# Designing a minibinder for a Brevundimonas tissue inhibitor of metalloproteinase

A tryptophan on a β-strand is the landmark of this site, with valines and arginines on the strands nearby. The target is a tissue inhibitor of metalloproteinase from Brevundimonas, possibly a single domain of it, and the binder is a helical protein of 88 residues. All structures and outcomes here are computed, and none is measured.

Target sequence: MFQAAVLAISLGLAAPAGPACACTCLPPDPADQVDEADVIFVGRVERVVRVGQAGGRPISATVFRIERSLKGDVGTWTAVRHQSGDSSLCGMQFDRDREHVVFARRAEGRLYAQACSRDWLPLERYEAELIKLQTR

Starting binder: QGRRESEAFANLMARAGLRYAKDPADRRRFVEYYRASRAAIERGEDISDEFVEFFLEFADDNGIALSDLPDPDDDELAELDELIEEAA

The predicted pose of the binder on its target:
Amino acid sequence: MFQAAVLAISLGLAAPAGPACACTCLPPDPADQVDEADVIFVGRVERVVRVGQAGGRPISATVFRIERSLKGDVGTWTAVRHQSGDSSLCGMQFDRDREHVVFARRAEGRLYAQACSRDWLPLERYEAELIKLQTR
Amino acid sequence: QGRRESEAFANLMARAGLRYAKDPADRRRFVEYYRASRAAIERGEDISDEFVEFFLEFADDNGIALSDLPDPDDDELAELDELIEEAA
């Protein structure tokens, strides 16, 4: 009787569709963020458009107006693709009301951002890490 | 101010279409979207999502990186203004 009750509890824990959909980010080490990114810039959101989906999760492109290029070459405008929607579904959204430091990786001619590699810290912290890379 | 930035972005997209589109149907779509965008901005509205989506798909299909596109020059801006005058 207790074995069957324990198995039922275990079965309930083994099929947690809700928790498997949850997403939790640990802020990454800023040295790793700047090193791993192909492109880093300071920008403001101009537009966000839905461009598809991956694994049932929406993919959006955020078009930024670039204020400063920090790593890599970017012009006045760039599009960055990312999972979108609620952060509980690993969605990433950029605030229209502020500048962002954006960390992007390049794949197949496109730029991608990941939810956990956002601007957790002030710009000055990322600038300091970039200076260290330049002097290695 | 957002209106000037929206105009600049619409101009960039339309110039790309006029310069790089190989298919006349695509060029016509860019002209139509640009005219609609200028009218919307004049009414205090945003550029349509459909225009931005069309442009991004066009850029992908043609190997164009948005970040590599220069701002339109004065001759190109005059050409875009002519498209609006022709619609009037």
């Amino acid at each position: 009787m207790f074995q069957a009750a324990v198995l039922a509890i275990s079965l309930g824990l083994a099929a947690p569709a809700g928790p498997a959909c949850a997403c939790t980010c640990l802020p990454p080490d800023p040295a790793d963020q700047v090193d791993e990114a192909d492109v880093i810039f300071v920008g403001r959101v101009e537009r966000v458009v839905r461009v598809g989906q991956a694994g049932g999760r929406p993919i959006s492109a955020t078009v930024f107006r670039i204020e400063r290029s920090l790593k890599g070459d970017v012009g006045t405008w760039t599009a960055v693709r990312h999972q979108s929607g609620d952060s509980s579904l690993c969605g990433m959204q950029f605030d229209r009301d502020r500048e962002h430091v954006v960390f992007a990786r390049r794949a197949e001619g496109r730029l991608y951002a990941q939810a956990c590699s956002r601007d957790w810290l002030p710009l000055e912290r990322y600038e300091a890490e970039l200076i260290k890379l330049q002097t290695r | 101010q957002g209106r000037r930035e929206s105009e600049a972005f619409a101009n960039l997209m339309a110039r790309a279409g006029l310069r790089y589109a190989k298919d006349p149907a695509d060029r016509r779509r860019f002209v139509e979207y640009y005219r609609a965008s200028r009218a919307a901005i004049e009414r205090g509205e945003d550029i349509s999502d459909e225009f931005v989506e069309f442009f991004l798909e066009f850029a992908d299909d043609n190997g164009i990186a948005l970040s590599d596109l220069p701002d339109p020059d004065d001759d190109e801006l005059a050409e875009l203004d002519e498209l609006i005058e022709e619609a009037a």

Each design is made from, and compared with, the baseline, meaning the best binder so far. Substituted residues always belong to the binder, and the partners they touch belong to the target.

## 1. p.Ile47Phe + p.Leu56Gln

The binder's loop residue Ile47 hydrogen-bonds through its backbone to the target's Arg47, while Leu56 in helix 3 grazes Val49, Val51, Ala61, Ala79 and Arg81. The design ranks far worse, with no reliable placement on the target. A polar glutamine may suit that largely nonpolar patch poorly, though the phenylalanine could also be responsible.

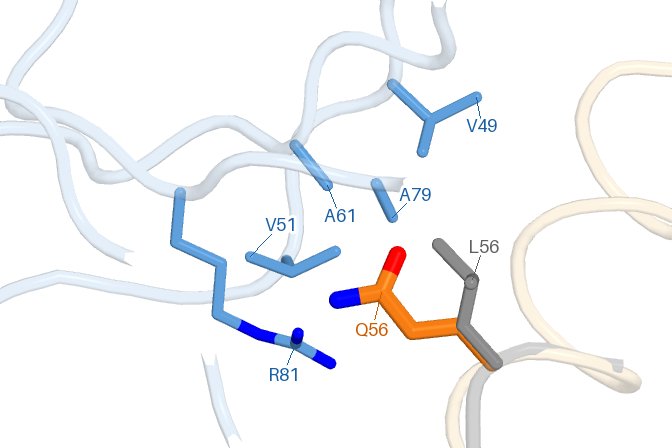
The p.Leu56Gln variant laid onto the earlier pose near the target's Val49, Val51 and Ala79, with the old side chain gray, the new one orange and target residues blue. In every panel, a dashed line is a polar contact in that particular model; the text follows the consensus of the predictions, so the two can differ.

## 2. p.Glu53Trp + p.Ser67Leu

Glu53 rests on the target's Val49. Ser67 lies against Val74 and Thr78 and forms backbone hydrogen bonds with Gly75 and Trp77. Predicted binding is much weaker. Trp53 adds Val51 and Leu67 reaches Leu111, but the backbone bonds disappear, as does the binder's Asp49 packing on Val49. Extra hydrophobic contact seems a poor exchange for backbone pairing.

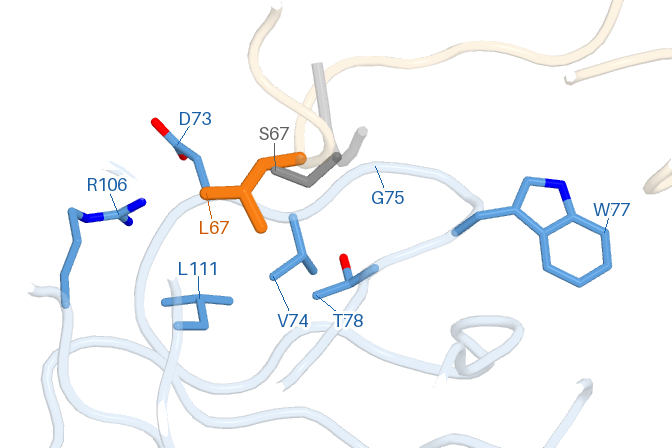
Close-up of p.Ser67Leu with the target's Val74, Gly75, Trp77, Thr78 and Leu111.

## 3. p.Phe9Tyr + p.Glu53Ser

Phe9 in helix 1 sits on the target's Glu46, Val63 and Trp77, and Glu53 on Val49. The result is expected to be a far weaker binder. Tyr9 trades Glu46 for Arg47, Ser53 only brushes Arg50, and the binder's Ser6 and Ile47 lose their hydrogen bonds. The added hydroxyl may disturb a snug fit, but its effect is not isolated.

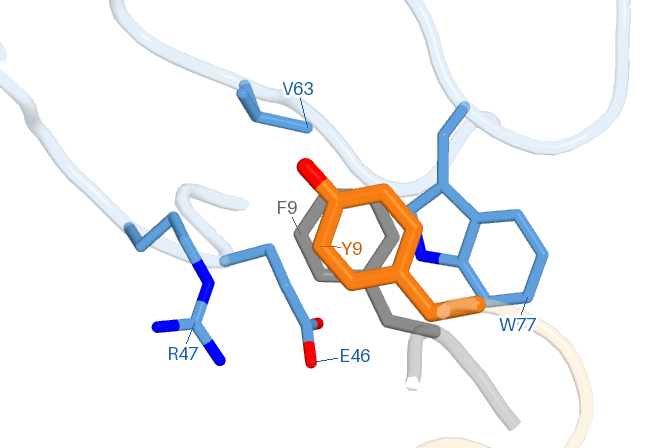
Close-up of p.Phe9Tyr with the target's Glu46, Arg47, Val63 and Trp77.

## 4. p.Ala8Met + p.Leu56Ile

Ala8 just reaches the target's Trp77, and Leu56 lightly touches the patch around Val51. Predicted affinity is lower. Met8 packs on Trp77 and Ile56 on Val51, yet the binder's Ser6 loses its bond to Glu46 and its Asp49 leaves Val49. Filling these gaps may nudge the helices away from other partners.

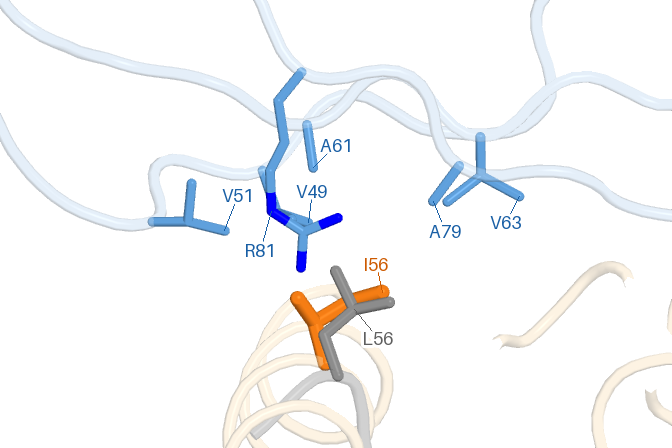
Close-up of p.Leu56Ile with the target's Val49, Val51, Ala61 and Ala79.

## 5. p.Val52Phe + p.Glu53Asp

Both original residues lean on the target's Val49. This pair ranks far worse. Phe52 adds Arg47 and Asp53 keeps Val49, but the binder's Ser6 and Ser67 lose hydrogen bonds to Glu46 and Gly75. Such distant losses suggest that the larger ring alters how the binder sits, although the aspartate may contribute.

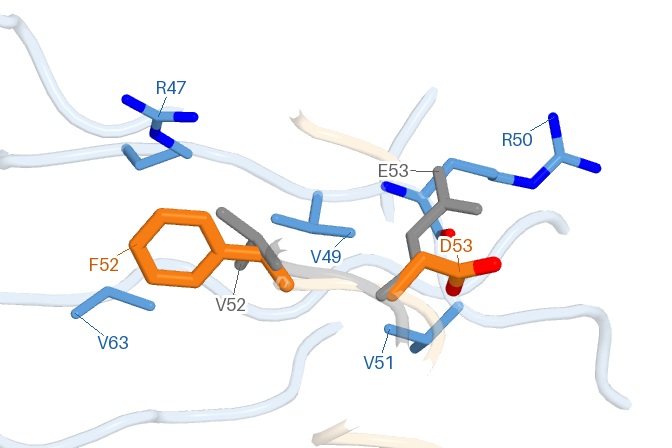
Close-up of p.Val52Phe + p.Glu53Asp with the target's Arg47, Val49 and Arg50.

## 6. p.Glu5Arg + p.Leu66Tyr

Glu5 lies against the target's Arg65, while Leu66 covers Trp77, Thr78 and Ala79. Predicted binding is weaker. Arg5 leaves Arg65, Tyr66 gives up Trp77, and the binder's Ser6 no longer bonds to Glu46. Repulsion between the arginines and poorer packing on the tryptophan are both plausible causes.

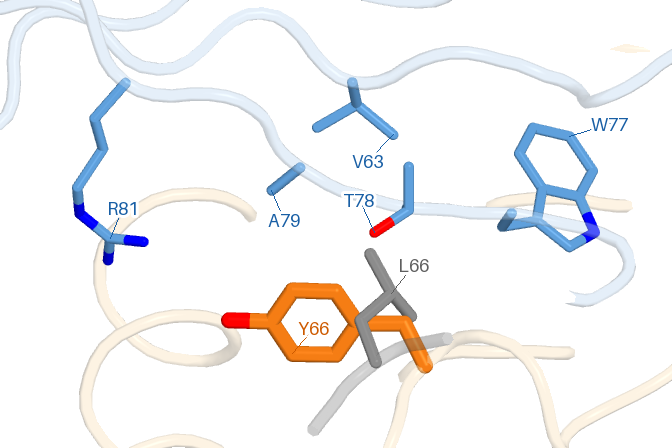
Close-up of p.Leu66Tyr with the target's Trp77, Thr78 and Ala79.

## 7. p.Asp49Tyr + p.Ser67Ala

The binder's Asp49 forms a salt bridge with the target's Arg47 and touches its Val49, and Ser67 pairs with the backbone of Gly75 and Trp77. Predicted affinity is far lower. No dependable pose emerges, so contacts cannot explain the drop. Alanine can make the same backbone bonds, but the serine hydroxyl may help shape the loop.

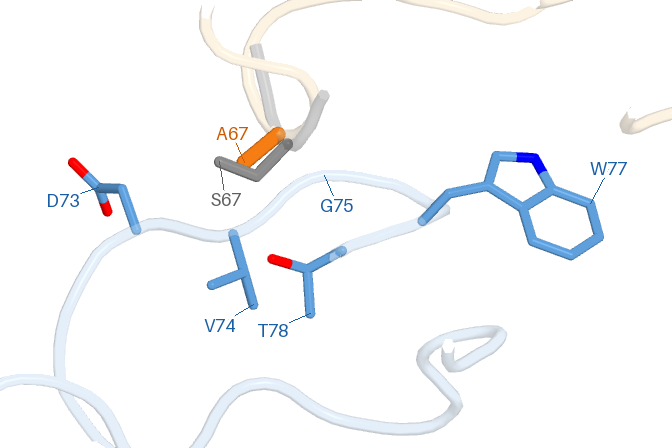
The p.Ser67Ala variant laid onto the earlier pose beside the target's Val74, Gly75, Trp77 and Thr78.

## 8. p.Asp49Met + p.Ser67Thr

The same binder residues are replaced: Asp49, the partner of Arg47, and Ser67, which follows the target from Val74 to Thr78. The design ranks worse. It docks differently, with Met49 on Val51, Ala61 and Arg81, and Thr67 on Trp77 without the backbone bonds. Either substitution could be driving the move.

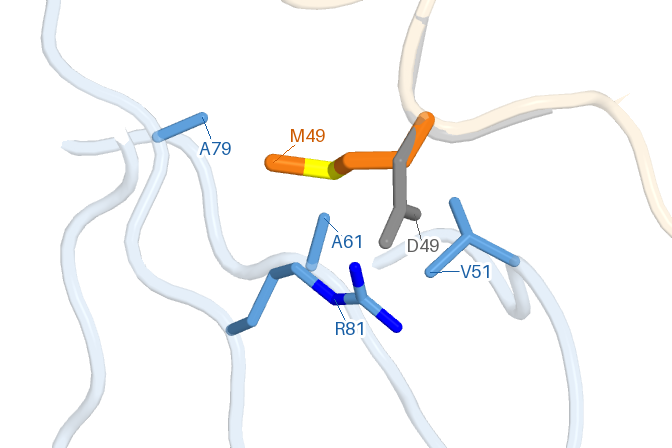
Close-up of p.Asp49Met, the old binder laid onto the new pose, with the target's Val51, Ala61 and Arg81.

## 9. p.Asp49Asn

Here the binder's Asp49, which bridges to Arg47 and touches Val49, is replaced alone. Predicted binding is about the same, and the baseline stays. Asn49 keeps Val49 and makes a hydrogen bond to Arg47 in place of the salt bridge, suggesting that the negative charge is dispensable.

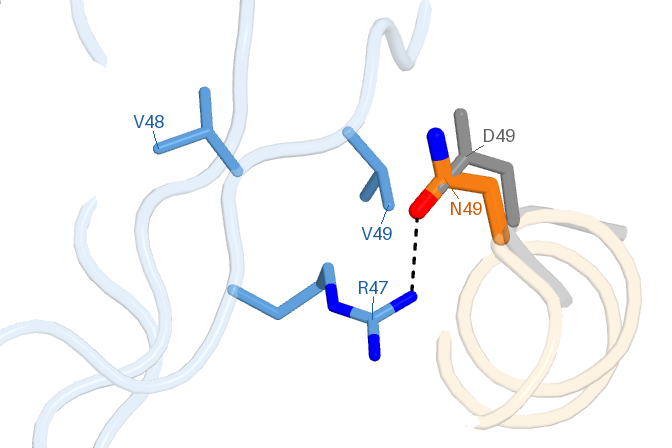
Close-up of p.Asp49Asn with the target's Arg47, Val48 and Val49.

## 10. p.Ser48Trp + p.Asp60Val

Ser48 skims the target's Arg47, and Asp60 forms salt bridges with Arg81 and Arg110. A much weaker binder is expected, and its placement is uncertain. Valine cannot balance the arginines' charge, which is a likely cost, though a bulky tryptophan in the loop could also interfere.

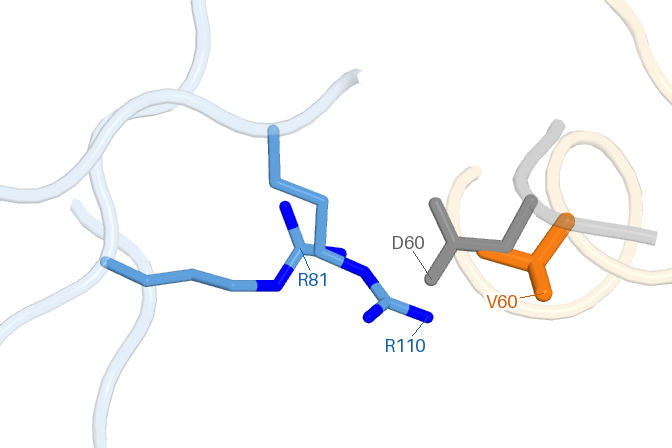
The p.Asp60Val variant laid onto the earlier pose beside the target's Arg81 and Arg110.

## 11. p.Asp49Lys + p.Asp60Leu

Both aspartates pair with target arginines, Asp49 with Arg47 and Asp60 with Arg81 and Arg110. The design ranks far worse and finds no trustworthy pose. Since design 9 tolerates a neutral residue at position 49, suspicion falls on the lysine's positive charge, the loss of Asp60, or both.

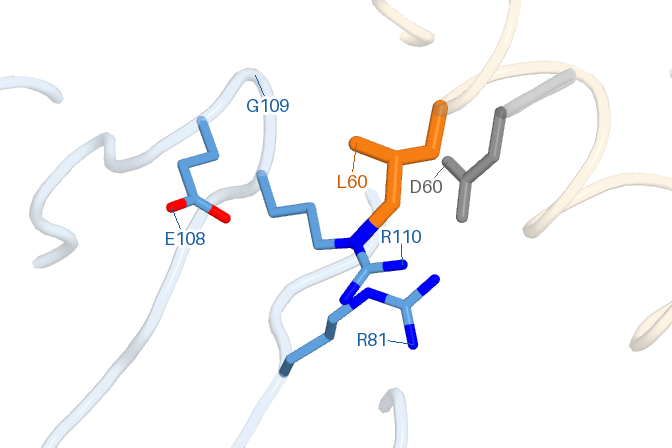
Close-up of p.Asp60Leu with the target's Arg81, Glu108 and Arg110.

## 12. p.Phe9Arg + p.Leu66Trp

Phe9 and Leu66 both pack on the target's Trp77, the former also on Glu46 and Val63, the latter on Thr78 and Ala79. Predicted affinity falls sharply, and the model cannot place the binder with confidence. A charged group and a much larger ring probably disrupt this hydrophobic cluster, in unknown shares.

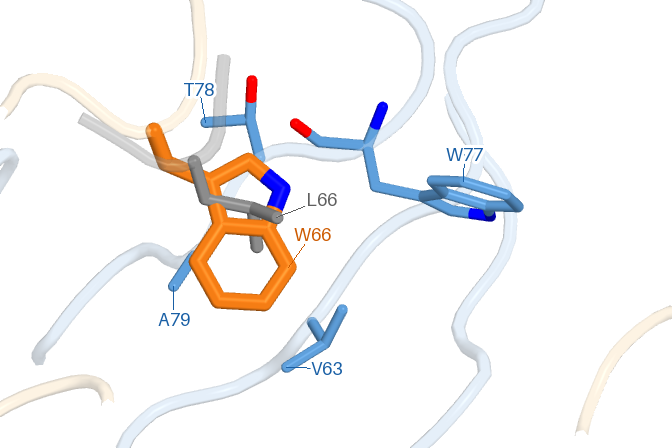
Close-up of p.Leu66Trp with the target's Val63, Trp77, Thr78 and Ala79.

## 13. p.Asp60Tyr + p.Leu66Gly

Asp60 holds the target's Arg81 and Arg110, and Leu66 spans Trp77 to Ala79. Predicted binding is weaker. The pose shifts, leaving Tyr60 on Arg110 and Gly66 hardly in contact. The binder's Glu57 takes over the salt bridges, which may soften the loss and hints that these arginines favor an acidic partner.

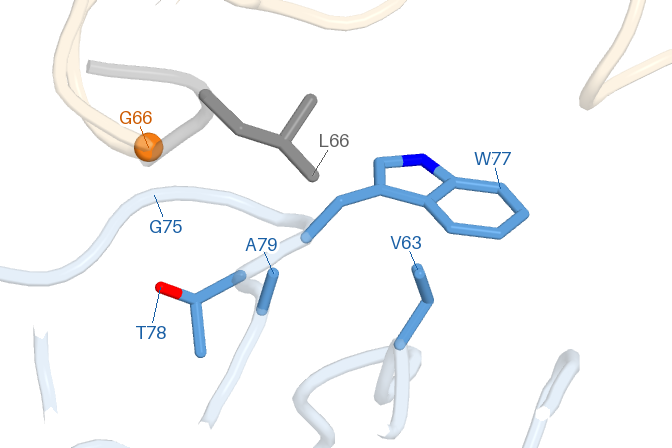
Close-up of p.Leu66Gly with the target's Gly75, Trp77, Thr78 and Ala79.

## 14. p.Asp49Pro

The binder's Asp49 sits at the start of helix 3, bridging to Arg47 and touching Val49. The design ranks better and becomes the baseline. Pro49 packs on Arg47, and the binder's Asp46 gains a salt bridge with the target's Arg96. Proline fits well in a helix's first turn and may steady the preceding loop, which carries Asp46.

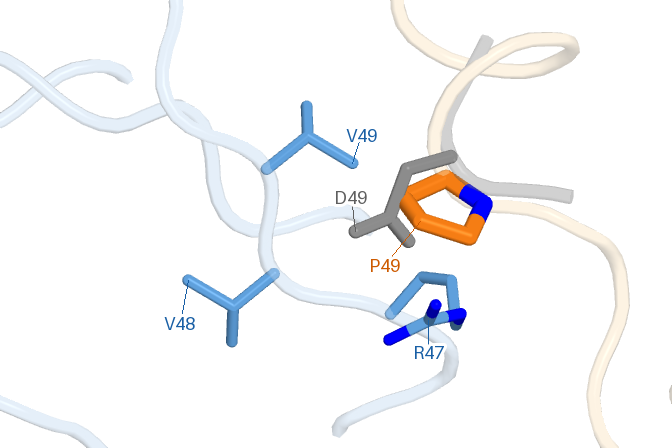
Close-up of p.Asp49Pro with the target's Arg47, Val48 and Val49.

## 15. p.Gln1Gly + p.Pro49Tyr

Gln1 has no lasting target contact, and Pro49 rests on Arg47. Predicted affinity is higher, and both substitutions carry forward. The backbone of Gly1 bonds to the target's Val45 and Glu46. Tyr49 packs on Arg47 and Val49 and hydrogen-bonds to the backbone of Arg50, while the binder's Ile47 gains packing on Arg47.

Either substitution may supply the gain. Tyrosine's fit here also points to p.Ser67Ala as the likelier problem in design 7.

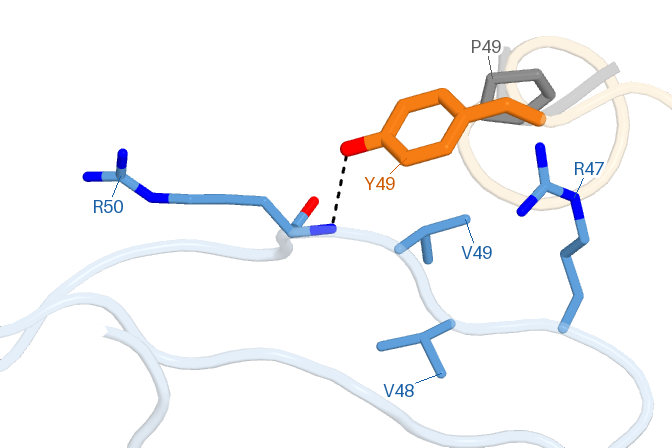
Close-up of p.Pro49Tyr with the target's Arg47, Val49 and Arg50.

## 16. p.Ala8Val + p.Glu53Tyr

In this baseline, Ala8 only grazes the target's Trp77, and Glu53 only grazes Val49 and Arg50. Predicted affinity is essentially unchanged, so neither substitution is kept. Val8 packs on Trp77 while Tyr53 remains loosely engaged, suggesting that added bulk at these edges offers little.

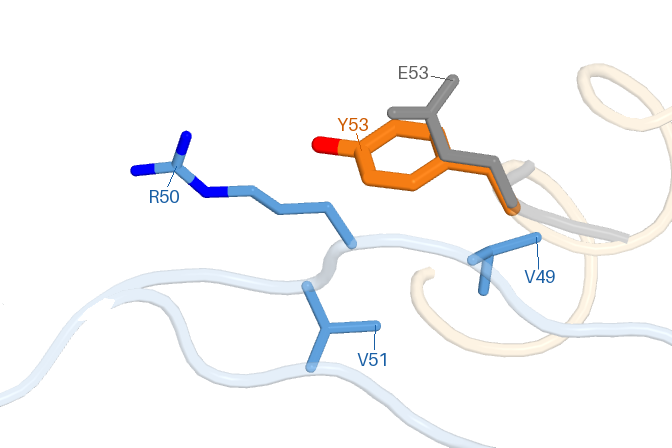
Close-up of p.Glu53Tyr with the target's Val49, Arg50 and Val51.

## 17. p.Glu5Asp + p.Glu53Arg

Glu5 packs on the target's Arg65, and Glu53 makes slight contact with Val49 and Arg50. This is expected to be a stronger binder, and it becomes the baseline. Asp5 forms a salt bridge with Arg65 and also touches Trp77. Arg53 lies across Val49 and hydrogen-bonds to the backbone of Arg50. The shorter acid may position its charge better, and arginine has the reach for that backbone, but their contributions cannot be separated.

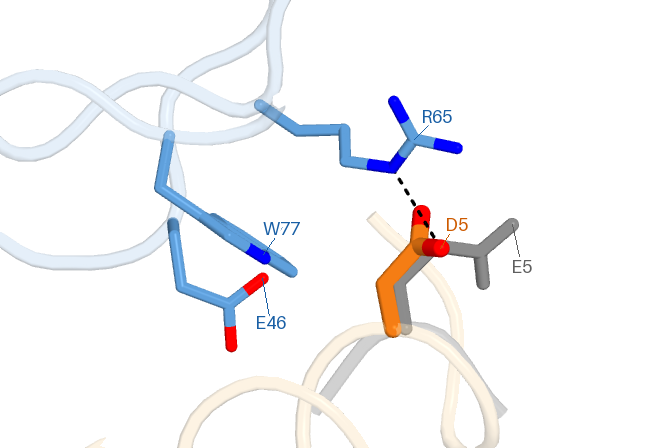
Close-up of p.Glu5Asp with the target's Glu46, Arg65 and Trp77.

## 18. p.Asp5Trp + p.Leu66Asn

Asp5 pairs with the target's Arg65 and touches Trp77, while Leu66 covers Trp77, Thr78 and Ala79. The design ranks worse. Trp5 packs on Glu46, Arg65 and Trp77, and Asn66 touches Trp77 and bonds to its backbone. These and other new contacts apparently fail to repay the lost salt bridge, the leucine's packing and the bond from the binder's Ser6 to Glu46.

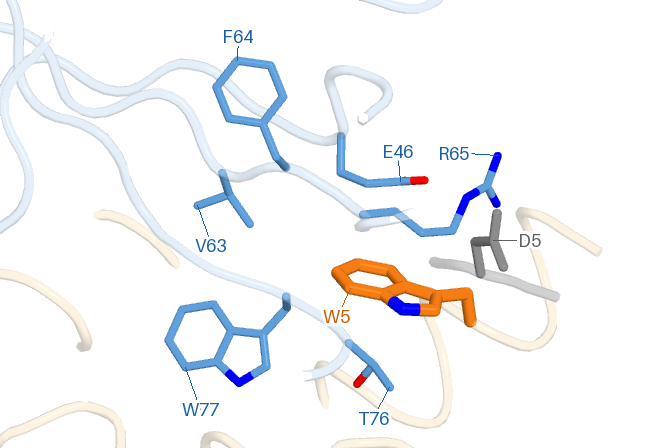
Close-up of p.Asp5Trp with the target's Glu46, Arg65 and Trp77.

## 19. p.Ile47Val

The binder's Ile47 packs on the target's Arg47 and bonds to it through the backbone. The ranking is about level, and isoleucine stays. Val47 preserves both interactions, so the extra carbon seems to matter little.

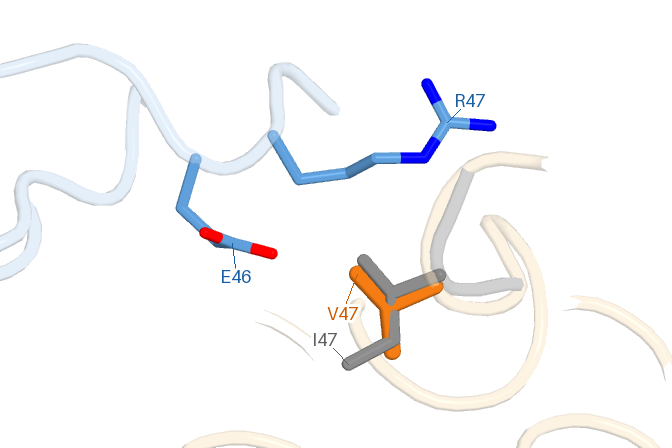
Close-up of p.Ile47Val with the target's Glu46 and Arg47.

## The best design

Design 17 is the best overall, carrying p.Gln1Gly + p.Glu5Asp + p.Asp49Tyr + p.Glu53Arg. It ranks far better than the start, and its interface is predicted with confidence.

Final binder: GGRRDSEAFANLMARAGLRYAKDPADRRRFVEYYRASRAAIERGEDISYEFVRFFLEFADDNGIALSDLPDPDDDELAELDELIEEAA

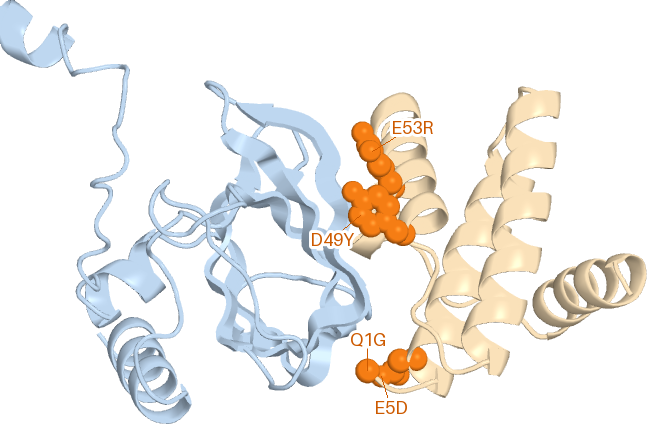
The final complex, with the target pale blue, the binder pale orange and side chains that differ from the start as orange spheres.

## What the target wants

The predictions favor hydrophobic side chains around the target's Trp77, supplied by the binder's Phe9, Leu12 and Leu66. They also favor acids facing the target's arginines: Asp5 at Arg65, Asp46 at Arg96, and Asp60 at Arg81 and Arg110.

Along the target strand from Glu46 to Arg50, the preference is for packing combined with hydrogen bonds. The binder's Ser6 bonds to Glu46, isoleucine or valine suits position 47, and Val52 rests on Arg47 and Val49. Tyr49 and Arg53 cover Val49 and reach the backbone of Arg50. Position 49 needs no negative charge.

The predictions argue against replacing the binder's Phe9, Leu56, Asp60, Leu66 or Ser67, although each is tested only alongside another substitution and Ser67 is not among the final design's main contacts. Above all, they discourage adding bulk at the expense of existing hydrogen bonds and salt bridges.